# Side-chain substitutions in a nanobody against a thioredoxin-domain protein

A binder that covers a charged protein surface must displace water from it and offer suitable partners in return. The site studied here, on a thioredoxin domain-containing protein from Bacteroidota, posed this problem on a largely helical face where acidic and basic side chains were interspersed with methionine and phenylalanine. All structures and binding effects were computed, and none was measured.

Target sequence: MLNRIFFLALVLIGTVSVNAQSKSKTDKIAPFSIKLADGKTFTPAELKKGPVILIYFSPDCEHCQHFTKEMVDNYQTLLTDKQVVMVTYLPVDDVKRFEDMFELQNFKNIVVGTEEKTFVVRNYYKVTRFPFVVMYNKLGKQVKTFASGPSFTEVYKTIQDL

Starting nanobody (VHH, 122 residues): QVQLVESGGGLVQAGASLRLSCAASGSALNSGAYIMGWYRQAPGKQRELVAAIKNFGGKTNYADSVKGRFTISRDRAKNMVYLQMNSLKPEDTAVYYCNFRLYLSSRRINSWGQGTQVTVSS

Predicted structure:
């Protein structure tokens, strides 16, 4: 009967190991506050109803530039009914130049802005590669994340099915 | 670095056509978003934009004074940019410069050719 005491002690030790790796904010869009080219601030309160595509990028990233070209080329087919929010950390002048390059000001549902050095969005999603893409359906539920610097081709089908 | 070499300038009569060429070379041509274009400078005037073309999407922009008469185009495979100049006027007389600008790069490269003279006689 000596072994019963040892089994109770092992069970108690085994219950101390707790993981706290829960994704406490996985389903909600980041609480972004981004400065636009015109100096206005854009937050989640200004989002239009419908699906949302949030893109974390850098204007000077070649892959981001190629992604944006392909996105614009497919605007009429895929994006007219969706909110696109493009977030960077570079200065507002880089936002202005990026919008000018791709004429993004012509697309009312594409918003481009900078969080500057706050890194709220970058840290929220733990962004390590550009572009980072996260998508929310019309109910505000997170559908998919592409964290490894996707091409536009890789995200095309998911956008189509939003 | 980008090197730019213009050619195709010369003396022509009013109403004639001329085609300028710009050969570009250098590693920055593979970097991403850039703009190439043509500027001109007449004696006693400031250098002014004539036409520009973006490498992504090929969107063009023209000065009002040349719109409908001049066409910018590119050969991506040869890294060539062209300016087709039709219905030339004496007011088009200038030195024409090819320009390359990295537009979305922290390196901020802005390169100029040596220029080519265009003279339009009445």
């Amino acid at each position: 009967m000596l072994n019963r005491i040892f089994f109770l002690a092992l069970v108690l030790i085994g219950t101390v190991s707790v993981n706290a790796q829960s994704k406490s904010k996985t389903d909600k869009i980041a609480p972004f506050s981004i400065k636009l080219a015109d100096g206005k601030t854009f937050t989640p309160a200004e989002l239009k109803k419908g699906p949302v595509i949030l893109i974390y990028f850098s204007p000077d990233c070649e892959h981001c530039q190629h992604f944006t070209k392909e996105m614009v080329d497919n605007y009429q087919t895929l994006l007219t009914d969706k909110q696109v929010v493009m977030v960077t950390y570079l200065p507002v002048d880089d936002v202005k130049r990026f919008e000018d390059m791709f004429e993004l000001q012509n697309f009312k549902n594409i918003v481009v802005g900078t969080e500057e050095k706050t890194f709220v969005v970058r840290n929220y999603y733990k962004v390590t590669r550009f572009p980072f893409v996260v998508m929310y359906n019309k109910l505000g539920k997170q559908v998919k994340t592409f964290a490894s610097g996707p091409s536009f081709t890789e995200v095309y089908k998911t956008i189509q099915d939003l | 670095q980008v090197q730019l070499v213009e050619s195709g300038g010369g003396l022509v009569q009013a109403g004639a056509s001329l085609r300028l060429s710009c050969a570009a070379s250098g590693s920055a041509l593979n970097s991403g978003a850039y703009i190439m274009g043509w500027y001109r400078q007449a004696p006693g005037k400031q250098r002014e934009l004539v036409a520009a073309i973006k490498n992504f999407g090929g969107k063009t922009n023209y000065a009002d004074s040349v719109k409908g008469r001049f066409t910018i185009s590119r050969d991506r495979a040869k890294n060539m940019v062209y300016l087709q100049m039709n219905s030339l006027k004496p007011e088009d007389t200038a030195v024409y410069y090819c320009n390359f600008r990295l537009y979305l790069s922290s390196r901020r490269i802005n390169s100029w050719g040596q220029g080519t003279q265009v003279t339009v006689s009445s």

Residues were numbered sequentially along each chain, not by an antibody convention. Each design was built from the running best, initially the starting nanobody, and compared with it.

## The binding loops around target M101

Put simply, N55V was predicted to make the binder stick to the target much less tightly. Binder N55, in CDR2, had only grazed target M101, and the variant could not be placed reliably. So slight a contact did not explain the loss, although valine may have distorted a loop conformation that asparagine allowed.

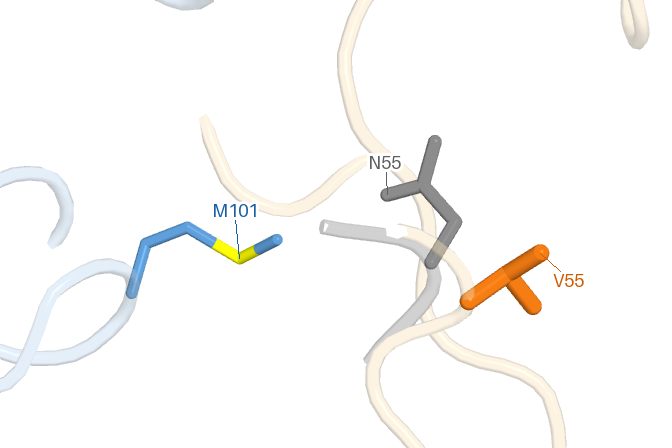
N55V near target M101, with the variant laid onto the earlier pose, the old side chain in gray, the new one in orange and target residues in blue. These views use one predicted model apiece and draw its polar contacts as dashes; a bond that most other predictions lack is treated as absent in the text.

For the Y103H variant, the predicted affinity declined. In CDR3, binder Y103 had rested against target R97 and M101 and hydrogen-bonded to D100. Histidine gave no dependable pose, and its smaller, more polar ring may have covered the methionine less well.

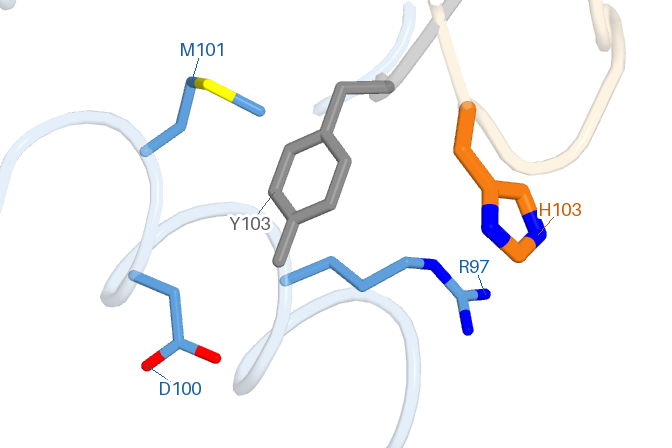
Y103H with target R97, D100 and M101.

Relative to the running best, Y34I greatly weakened the predicted association. Binder Y34, in CDR1, had made only marginal contact with target M101, and the variant's position was uncertain. The tyrosine may have supported the binder's own loops, a role that interface contacts would not reveal.

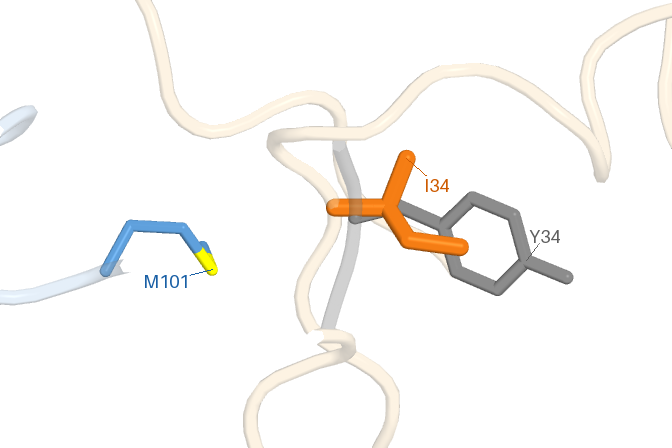
Y34I beside target M101.

## The polar rim near target H66 and K69

G57R was predicted to leave the binder sticking about as tightly as before. Binder G57, in CDR2, had just brushed target K69, whereas arginine formed a salt bridge with D73. Binder residues 30 to 32 also gained hydrogen bonds to target Q65 and H66. These polar contacts may have done little more than replace interactions with water, and the substitution was not kept.

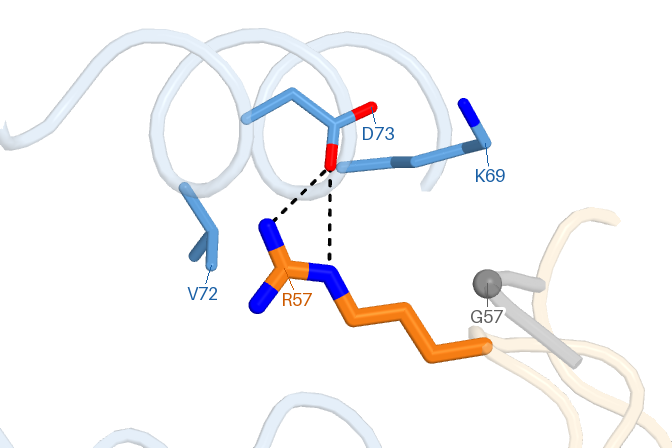
G57R with target K69, V72 and D73.

With G32L, the computed affinity fell. The backbone of binder G32, in CDR1, had hydrogen-bonded to target E62, and the leucine variant had no well-defined binding mode. A bulky nonpolar group may have been ill-suited to this polar rim.

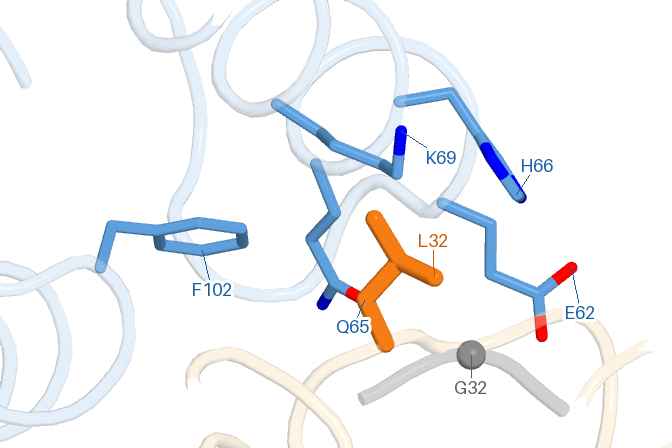
G32L among target E62, Q65, H66, K69 and F102.

## CDR3 and CDR1 across the helical face

Compared with the running best, Y103R sharply weakened the modelled association. The binder tyrosine's contacts with target R97, D100 and M101 gave way to an uncertain pose. Arginine could in principle have paired with D100, but it probably brought positive charge too close to R97.

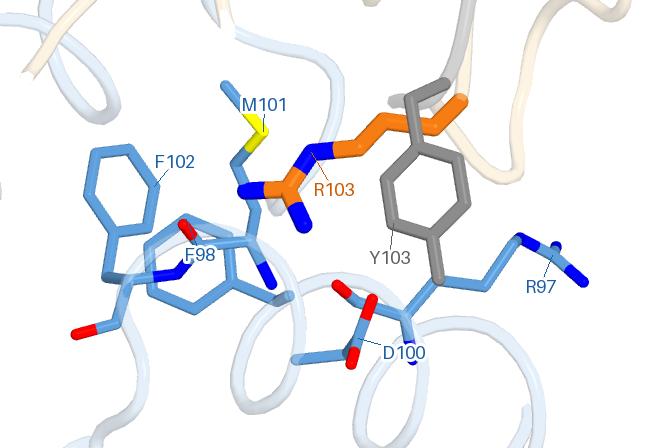
Y103R, laid onto the earlier pose, with target R97, F98, D100, M101 and F102.

S105L was expected to make the binder hold the target far less tightly. Binder S105, in CDR3, had lain at the limit of contact with target D60, and the variant was not convincingly positioned. The contacts left the cause open, though leucine would be a poor neighbour for a carboxylate.

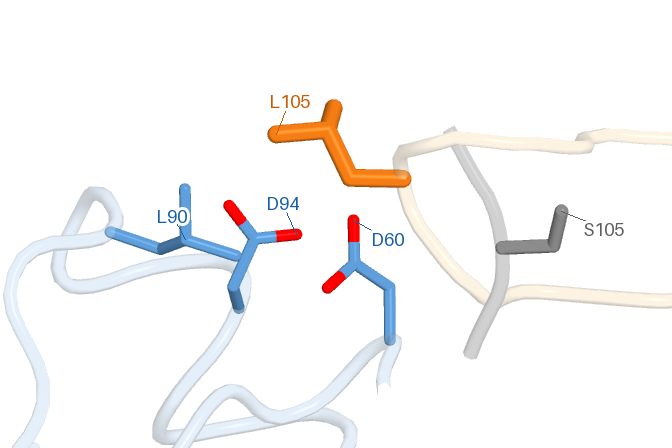
S105L, laid onto the earlier pose, with target D60, L90 and D94.

For the L104K variant, the predicted affinity dropped steeply. Binder L104 had nestled among target Q65, R97, F98 and M101, and lysine yielded no reliable complex. Burying a positive charge in this partly nonpolar recess, beside an arginine, was probably costly.

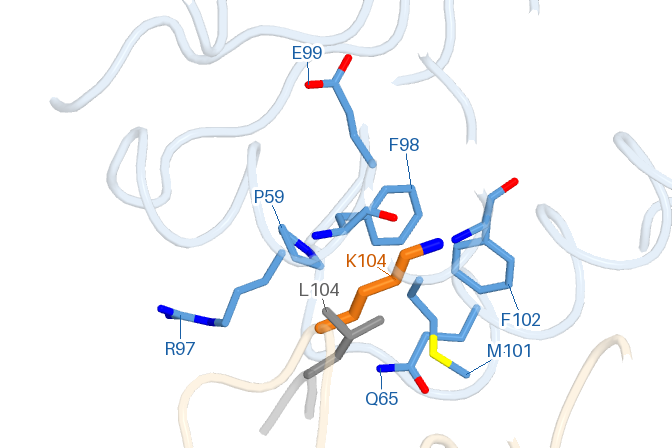
L104K, laid onto the earlier pose, with target residues including Q65, R97, F98 and M101.

Relative to the running best, A33P weakened the computed association severely. Binder A33, in CDR1, had touched target M101 and made a backbone hydrogen bond to Q65. The variant's placement was uncertain. Proline lacks an amide hydrogen and restricts the backbone, and either property could have disrupted this close approach.

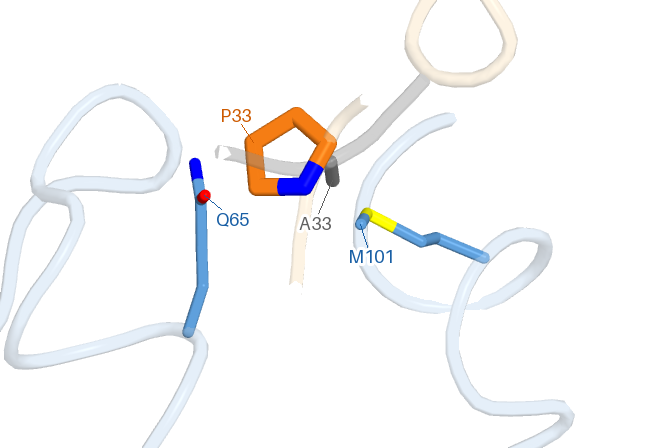
A33P with target Q65 and M101.

Y103T was predicted to loosen the binder's grip considerably. No trustworthy pose replaced the one in which binder Y103 met target R97, D100 and M101. Threonine kept a hydroxyl group but probably offered too little reach and nonpolar surface. The starting nanobody remained the running best.

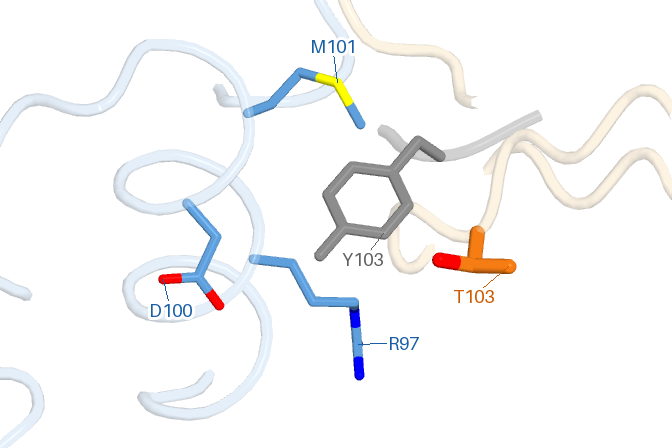
Y103T with target R97, D100 and M101.

## CDR2 and CDR3 beside target M101 and F102

For the design combining F56L and S106R, the predicted affinity improved. In CDR2, binder L56 retained the phenylalanine's contacts with target Q65, H66, K69 and F102, but lost M101. In CDR3, binder S106 had scarcely reached target D60, whereas R106 lay against it and formed a salt bridge with D94. Arginine plausibly suited this acidic patch, but neither substitution could be credited alone. Both were carried forward.

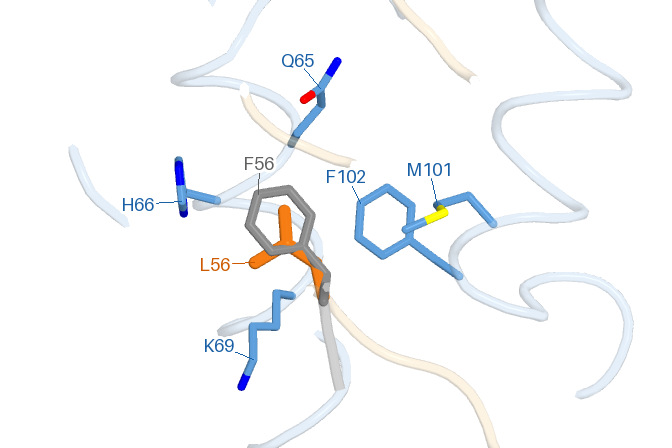
F56L with target Q65, H66, K69, M101 and F102.

Against this new running best, Y103I strengthened the modelled association and was retained. Binder I103 kept the contact with target M101 but gave up the tyrosine's contact with R97 and its hydrogen bond to D100. Binder R108 also ceased to press against target R97. A compact hydrocarbon may have fitted the methionine better, and less contact between the arginines may have helped.

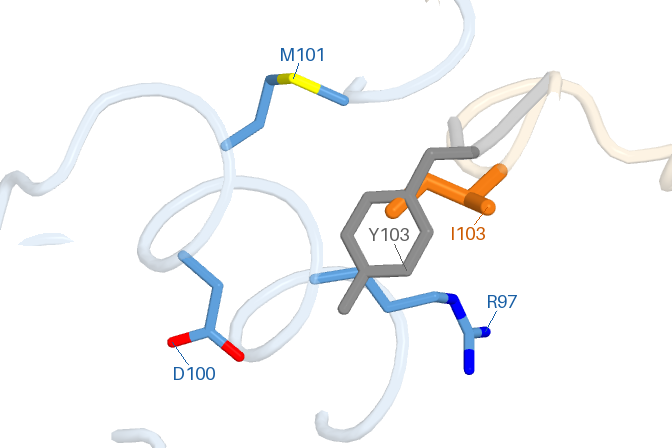
Y103I with target R97, D100 and M101.

Put simply, I103L was predicted to make the binder stick much less tightly. Binder I103 had lain against target M101, but leucine lost that contact and only skimmed R97. Because the two side chains are isomers, shape appeared to matter as well as hydrophobicity. Branching at the β-carbon was not sufficient either, judging from threonine in the earlier background.

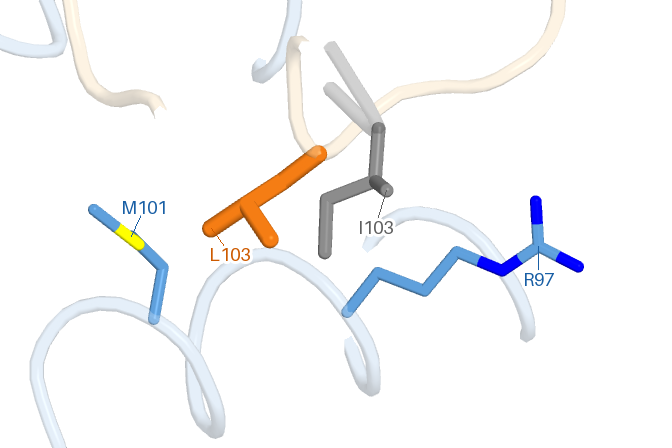
I103L with target R97 and M101.

For the G57T variant, the computed affinity rose, and this design became the running best. Where binder G57 had only brushed target K69, threonine settled against F102. Covering part of this aromatic ring with a short side chain was apparently worth more than the salt bridge arginine had made in the starting background.

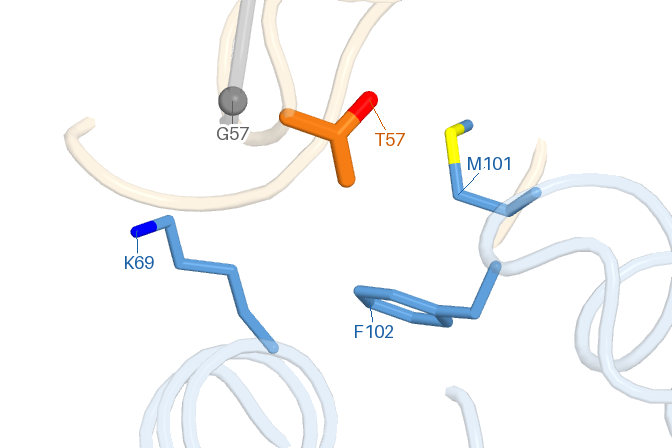
G57T with target K69, M101 and F102.

Relative to the running best, L56F together with I103Y greatly weakened the predicted association. Restoring these aromatic residues recovered the contact of binder F56 with target M101 and those of binder Y103 with R97 and D100. Binder K54 gained a salt bridge to target D100 but lost its hydrogen bond to the M101 backbone, and binder I35 lost contact with M101. The larger rings may have displaced neighbouring residues, although their separate effects were not resolved.

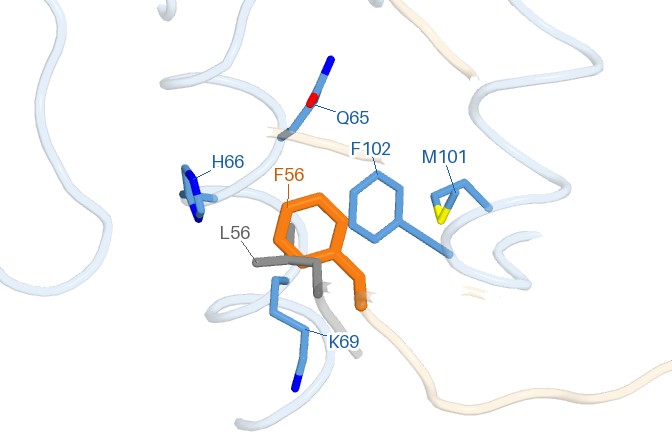
L56F with target Q65, H66, K69, M101 and F102.

L104I was expected to make the binder adhere far less tightly. Binder I104 met the same target residues as leucine (Q65, R97, F98 and M101), while binder L56 lost contact with target K69. These small differences did not explain so large an effect, but the recess may have required leucine's particular shape.

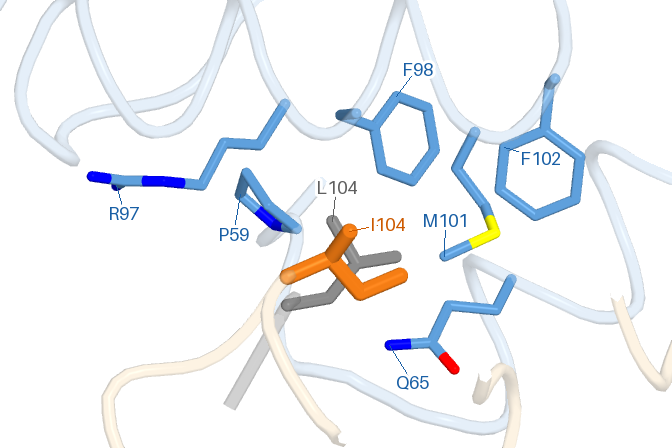
L104I with target P59, Q65, R97, F98, M101 and F102.

## CDR1 beside target H66

For the G32D variant, the predicted affinity held roughly steady. In the running best, binder G32 only grazed target E62, Q65 and H66. Aspartate lay against H66 and hydrogen-bonded to it, but binder A33 lost its backbone hydrogen bond to Q65 and its contact with M101. The gains and losses apparently cancelled, and glycine was kept.

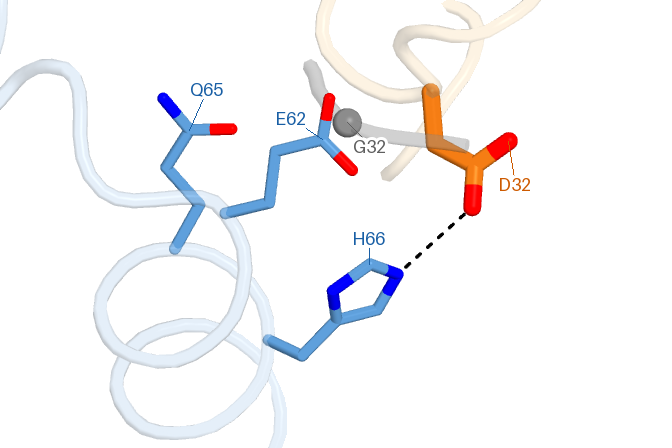
G32D with target E62, Q65 and H66.

## The interface as a whole

The best design overall carried F56L, G57T, Y103I and S106R. It was predicted to bind far better than the starting nanobody, and its interface was modelled with confidence.

Final sequence: QVQLVESGGGLVQAGASLRLSCAASGSALNSGAYIMGWYRQAPGKQRELVAAIKNLTGKTNYADSVKGRFTISRDRAKNMVYLQMNSLKPEDTAVYYCNFRLILSRRRINSWGQGTQVTVSS

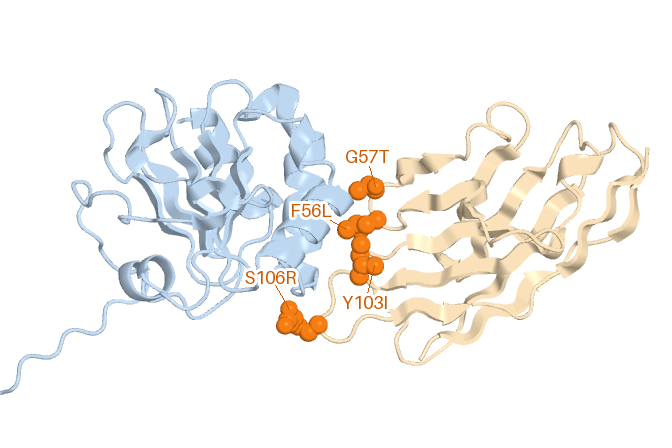
The final complex, with the target in pale blue, the binder in pale orange and the side chains that differ from the start as orange spheres.

The predictions favored closely fitted aliphatic side chains over target F98, M101 and F102. Binder A33, I35, I103 and L104 surrounded M101, while L56 and the short T57 covered F102. Isoleucine was preferred at binder position 103 and leucine at 104, and replacing either with its isomer was strongly disfavored.

Around this centre, the favored design used polar and charged partners. Binder N30 and S31 hydrogen-bonded to target E62, and the backbones of S31 and A33 engaged H66 and Q65, respectively. Binder K54 bonded to the target backbone at D100 and M101 and paired with E103. Binder R106 and R108 paired with target D94, although R108 remained near the like charge of R97.

The predictions argued against positive charge at binder positions 103 and 104, proline at 33, leucine at 32 or 105, and aromatic rings at both 56 and 103. They also favored keeping binder Y34 and N55 despite their slight contacts. Extra polar contacts at the rim brought no clear predicted gain, whereas the fit around target M101 and F102 appeared to matter most.